The target is a bacterial DUF4160 domain-containing protein.

Target sequence: MPKYSFLKYGIEIRPNEHNHKGQMAHIHIYIHGEEVGSMFLNGELRDGKLKSKDMKIVRQYVLENADEFQALWNEYQNSAY

Starting binder: MSLNEALGELADAAFERAKKIPKKEKERLVAAVKEYGAKMARSLSPEERKKLALAISIIAGLILDAGEDEDQ

All structures are computer models, and every effect on binding is predicted from them, not measured.

## Mutant 1: Asp65 and Glu70

The binder receives threonine in place of Asp65 and aspartate in place of Glu70; neither original residue steadily touches the target. The pair is predicted to strengthen binding, and this mutant becomes the template for further replacements. Thr65 hydrogen-bonds to target Lys56, including through its own backbone, while Asp70 finds no steady partner.

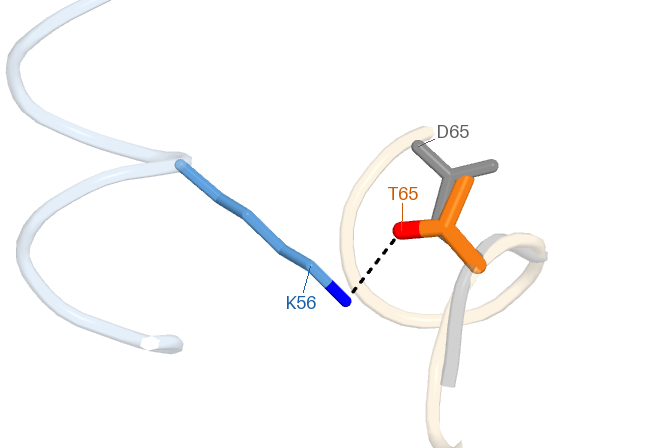
Threonine in place of Asp65 near target Lys56, with the old binder overlaid on the new pose (old side chain gray, new orange, target blue). Each close-up shows one of several predicted models, with close polar atoms joined by dashes; the text goes by what most predictions agree on, which may be fewer bonds.

## Mutant 2: Asn4 and Thr65

Methionine goes in place of Asn4, which touches target Phe6 and Leu7 and hydrogen-bonds to the latter's backbone, and glutamine in place of Thr65, the partner of target Lys56. Binding is predicted to weaken, so the template stays. Met4 rests against target Ser5 and Phe6, but both positions lose their hydrogen bonds, a likely cause.

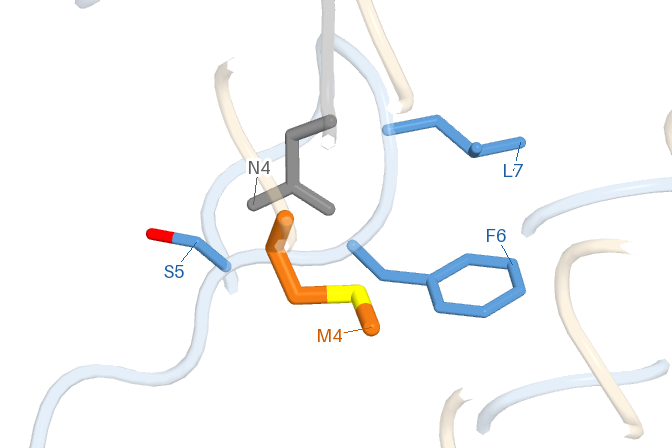
Methionine in place of Asn4, beside target Ser5, Phe6 and Leu7.

## Mutant 3: Ile58 and Leu62

This mutant has leucine in place of Ile58, which contacts target Phe6, Ile57, Gln60 and Tyr61, and tryptophan in place of Leu62, which contacts target Lys53, Lys56 and Ile57. The combination is predicted to be very harmful and is dropped. The binder cannot be placed reliably, so poor steric fit is only a guess.

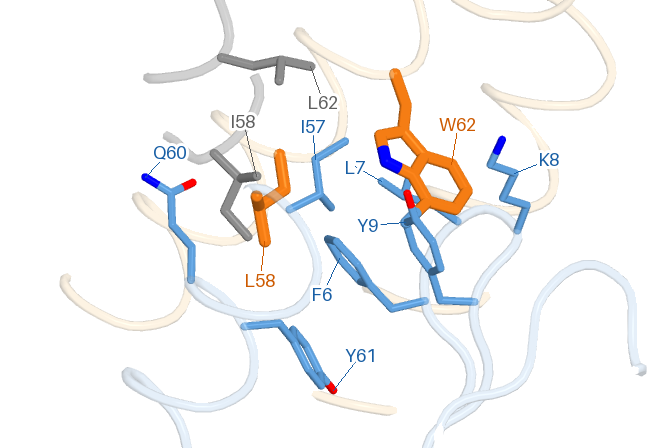
Leucine in place of Ile58 and tryptophan in place of Leu62, with target residues including Phe6, Ile57 and Tyr61.

## Mutant 4: Leu54 and Leu62

Isoleucine goes in place of both Leu54, which lies against target Phe6, Tyr61 and Glu64, and Leu62, on the patch around target Ile57. This is predicted to weaken binding, leaving the template unchanged. No dependable binding arrangement emerges; branching near the backbone may suit these helical sites poorly.

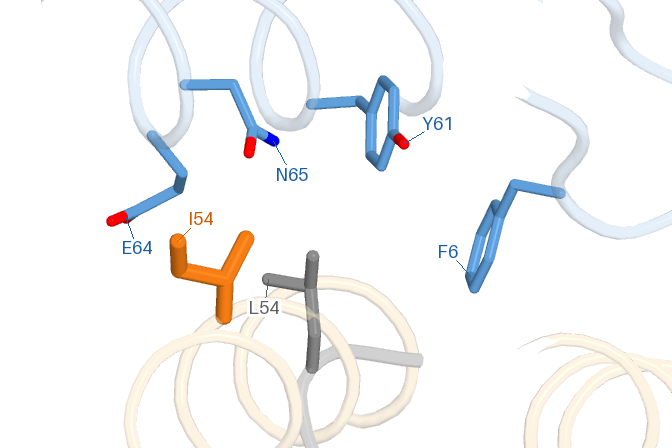
Isoleucine in place of Leu54, near target Phe6, Tyr61 and Glu64.

## Mutant 5: Leu62 and Ala66

Valine in place of Leu62 shortens the side chain spanning target Lys53, Lys56 and Ile57, while isoleucine in place of Ala66 enlarges a loop residue without steady contacts. The pair is predicted to be harmful and is not kept. Val62 reaches only target Ile57, and Ile66 grazes target Lys56. Binder Asp12 loses its salt bridge to target Lys53, suggesting that the first helix shifts.

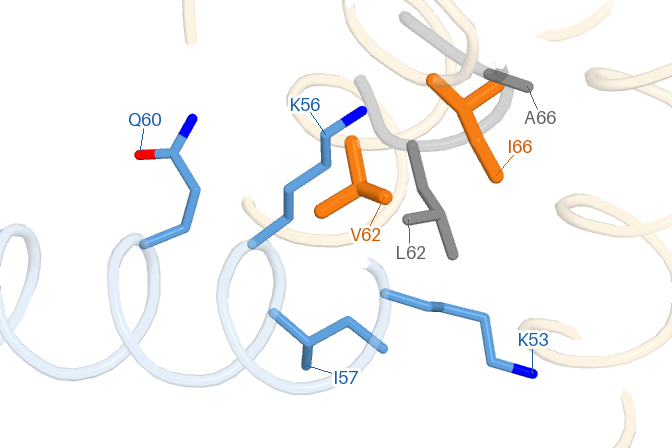
Valine in place of Leu62 and isoleucine in place of Ala66, near target Lys53, Lys56 and Ile57.

## Mutant 6: Asn4

Aspartate in place of Asn4 puts a charge beside target Phe6 and Leu7. It is predicted to be helpful and joins the template. Asp4 preserves the old contacts and adds a hydrogen bond to target Ser5, probably because a carboxylate is a good acceptor of nearly the same shape. Binder Lys51 also gains a bond to that serine's backbone and touches target Phe6.

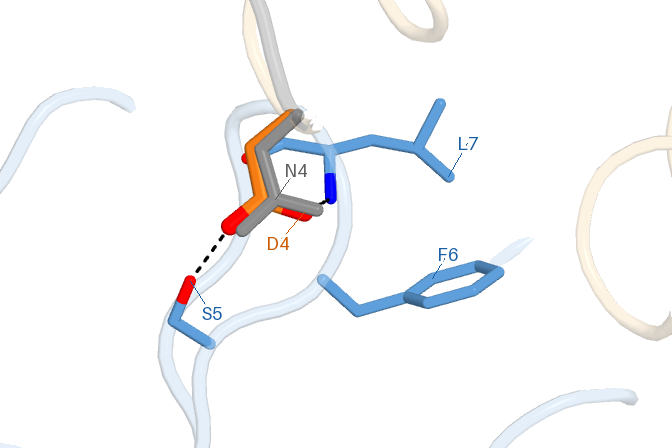
Aspartate in place of Asn4, beside target Ser5, Phe6 and Leu7.

## Mutant 7: Ser57 and Gly61

Lysine goes in place of Ser57, which just brushes target Gln60, and histidine in place of Gly61, which has no steady partner. Together they are predicted to strengthen binding, and both carry forward. Lys57 forms a salt bridge with target Glu64, and His61 rests on and hydrogen-bonds to target Gln60. The longer side chains apparently reach underused polar groups.

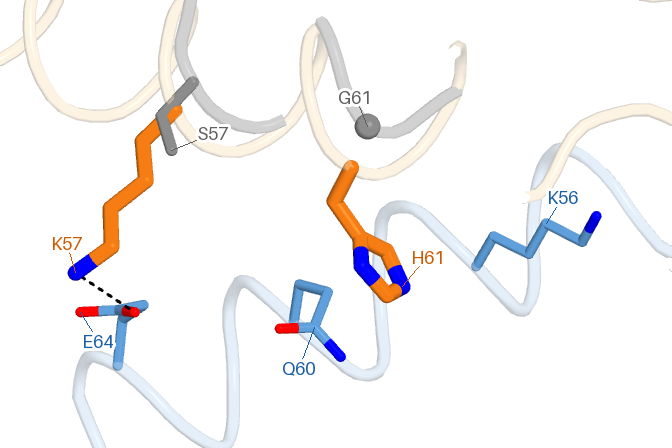
Lysine in place of Ser57 and histidine in place of Gly61, with target Gln60 and Glu64.

## Mutant 8: Leu62 and Asp71

Here phenylalanine stands in place of Leu62, against target Lys53, Lys56 and Ile57, and tryptophan in place of Asp71, which skims target Ser52. Predicted binding weakens sharply, and neither is kept. Phe62 misses target Lys53, Trp71 has no lasting contact, and binder Ile58 loses target Ile57. The ring at position 62 may wedge the surfaces apart.

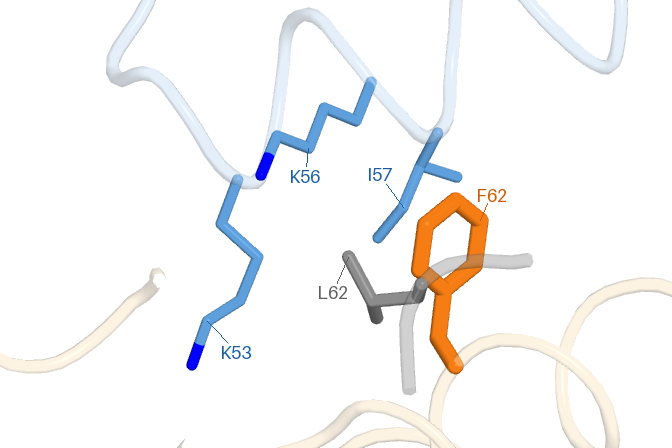
Phenylalanine in place of Leu62, with target Lys53, Lys56 and Ile57.

## Mutant 9: Ile58 and His61

The replacements are valine in place of Ile58, whose contacts include target Tyr61, and lysine in place of His61, which hydrogen-bonds to target Gln60. They are predicted to be harmful, so the template stands. Both of those interactions disappear while the two positions' other packing persists, and either loss could be responsible.

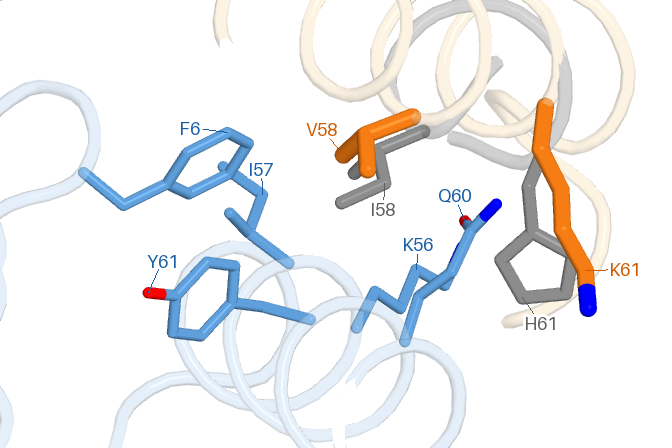
Valine in place of Ile58 and lysine in place of His61, near target Phe6, Gln60 and Tyr61.

## Mutant 10: Ile58

Tyrosine goes in place of Ile58, amid target Phe6, Ile57, Gln60 and Tyr61. It is predicted to weaken binding greatly and is discarded. Tyr58 keeps those neighbors and even hydrogen-bonds to target Glu64, but binder Asp4 loses its bonds to target Ser5 and Leu7. The extra bulk seems to displace the first helix.

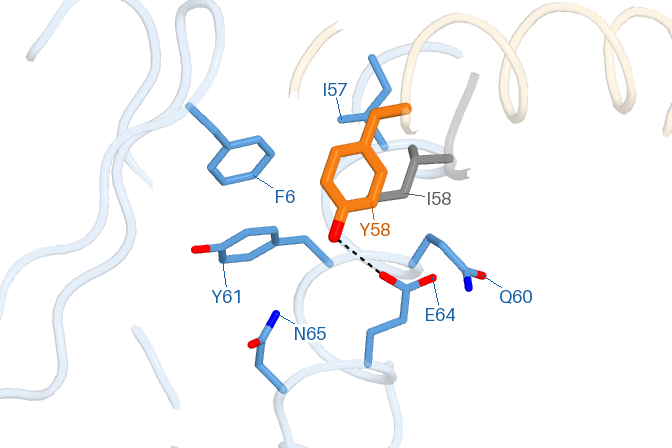
Tyrosine in place of Ile58, among target Phe6, Ile57, Gln60, Tyr61 and Glu64.

## Mutant 11: Gly8, Phe15 and Lys23

Tyrosine goes in place of both Gly8, which scarcely reaches target Leu7, and Phe15, which leans on target Lys53, with methionine in place of Lys23, which lacks steady contacts. The set is predicted to be helpful and enters the template. Tyr8 packs against target Leu7 and Lys8 and hydrogen-bonds to target Lys8 and Lys53, while Tyr15 and Met23 add no contacts. Filling space at position 8 is a plausible explanation, though untested alone.

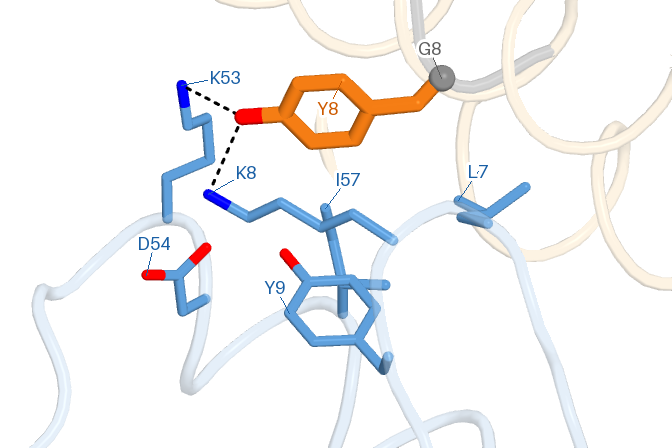
Tyrosine in place of Gly8, near target Leu7, Lys8 and Lys53.

## Mutant 12: Arg28 and Asp69

Alanine in place of Arg28 and tyrosine in place of Asp69 alter positions with no steady target partner. Binding is predicted to strengthen, and both are retained. Neither new residue engages the target, so the cause is unclear. Elsewhere, binder Thr65 gains packing against target Lys56 and binder Asp71 bonds to the backbone of target Ser52, while binder His61 loses its hydrogen bond.

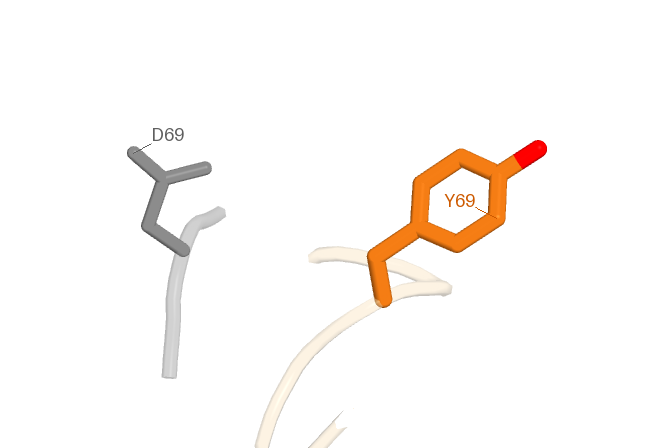
Tyrosine in place of Asp69, with the old binder overlaid on the new pose and no target residue near enough to draw.

## Mutant 13: Leu54

Tyrosine in place of Leu54 brings a ring to the site touching target Phe6, Tyr61 and Glu64. It is predicted to be very harmful and is set aside. Tyr54 hydrogen-bonds to target Glu64 but leaves Phe6, and binder Asp4 and Lys51 lose their hydrogen bonds. The new bond probably cannot repay that disruption.

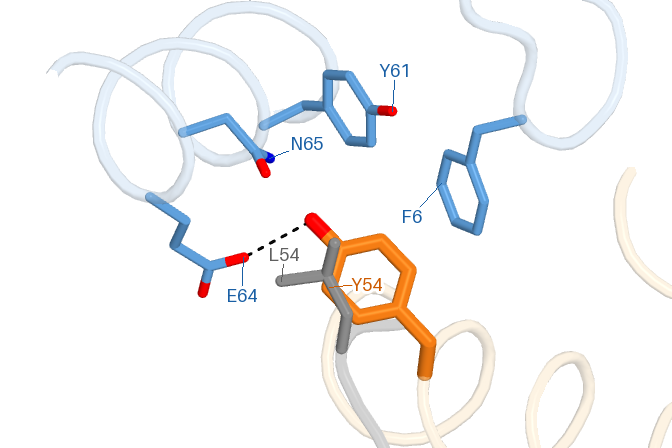
Tyrosine in place of Leu54, near target Phe6, Tyr61 and Glu64.

## Mutant 14: Asp4 and Thr65

This mutant carries lysine in place of Asp4, which bonds to target Ser5 and Leu7, and tryptophan in place of Thr65, which holds target Lys56. Much weaker binding is predicted, and the template stays. The modelled complex is too uncertain to interpret, though charge reversal and added bulk are both suspects.

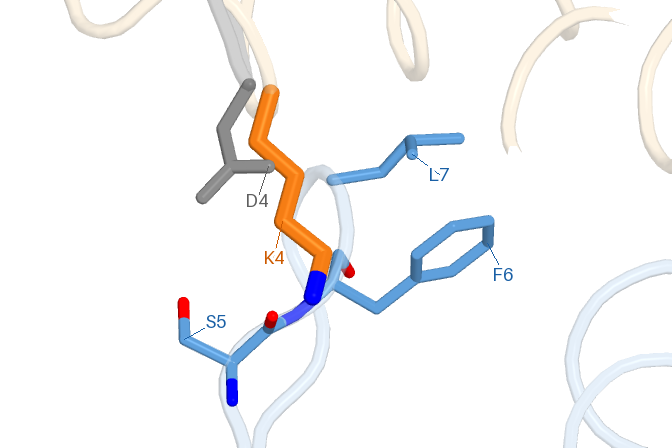
Lysine in place of Asp4, overlaid on the template's pose beside target Ser5, Phe6 and Leu7.

## Mutant 15: Leu54 and Asp70

Phenylalanine goes in place of Leu54, beside target Phe6, Tyr61 and Glu64, and tyrosine in place of Asp70, which by now touches target Ser52 and forms a salt bridge with target Lys56. The pair is predicted to weaken binding severely and is dropped. Phe54 keeps its neighbors, but Tyr70 loses its own, and binder Asp4 and Lys51 release target Ser5. Crowding and the missing charge may both contribute.

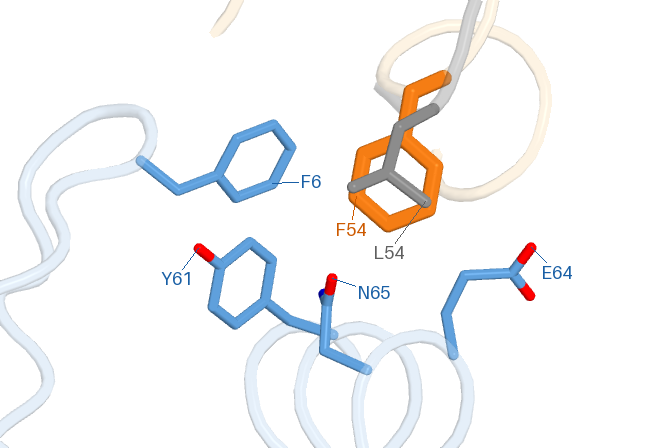
Phenylalanine in place of Leu54, near target Phe6, Tyr61 and Glu64.

## Mutant 16: Tyr15 and Leu62

Tryptophan in place of Tyr15 and serine in place of Leu62 change two residues touching target Lys53. The result is predicted to be very harmful, so neither carries forward. Trp15 reaches target Lys53 and Lys56, but Ser62 has no steady contact, and binder Tyr8 loses its bond to target Lys53. Serine is probably too small and polar for this patch.

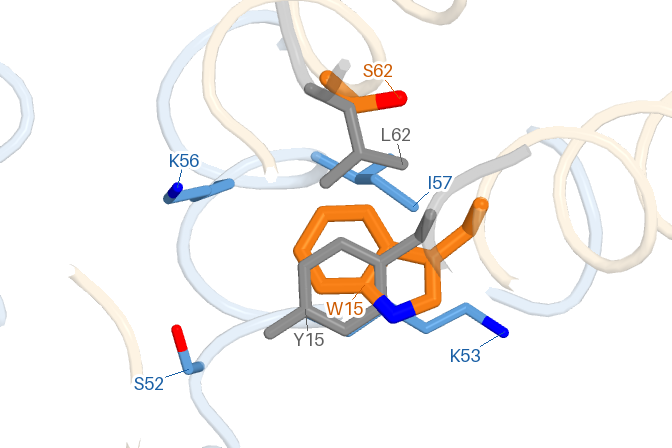
Tryptophan in place of Tyr15 and serine in place of Leu62, with target Lys53, Lys56 and Ile57.

## Mutant 17: Lys51

Arginine goes in place of binder Lys51, which hydrogen-bonds to the backbone of target Ser5. It is predicted to be harmless but brings no clear gain, so lysine stays. Arg51 makes the same bond, suggesting that either donor serves, although binder Asp4 loses its own bond to that serine.

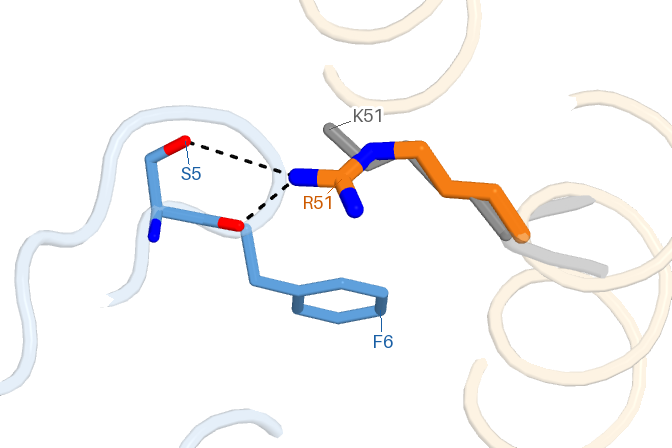
Arginine in place of Lys51, beside target Ser5 and Phe6.

## What the predictions favor

The best design is mutant 12, predicted to bind far more strongly than the start. It carries Asp4, Tyr8, Tyr15, Met23, Ala28, Lys57, His61, Thr65, Tyr69 and Asp70.

Final binder: MSLDEALYELADAAYERAKKIPMKEKEALVAAVKEYGAKMARSLSPEERKKLALAIKIIAHLILTAGEYDDQ

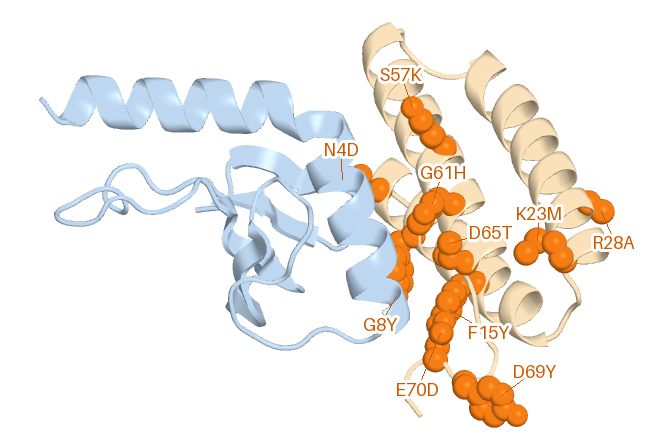
The final complex, with the target pale blue, the binder pale orange and side chains that differ from the start as orange spheres.

The predictions favor an aliphatic core of binder Leu54, Ile58 and Leu62, covering target Phe6, Ile57 and Tyr61. Every mutant altering this core fares worse, whether the side chain grows, shrinks or branches differently, although only the tyrosines at 54 and 58 are tested alone.

Around the core, they favor polar partners: aspartate at binder position 4 and lysine or arginine at 51 for target Ser5, and an acid at 12 for target Lys53. Grouped replacements also support tyrosines at binder positions 8 and 15 near that same lysine, lysine at 57 for target Glu64, histidine at 61 for target Gln60, and threonine at 65 with aspartate at 70 for target Lys56.

They disfavor aromatic rings in the core and replacements that give up the hydrogen bond from binder position 4 to the backbone of target Leu7. A new local contact can come with weaker predicted binding when contacts elsewhere are lost.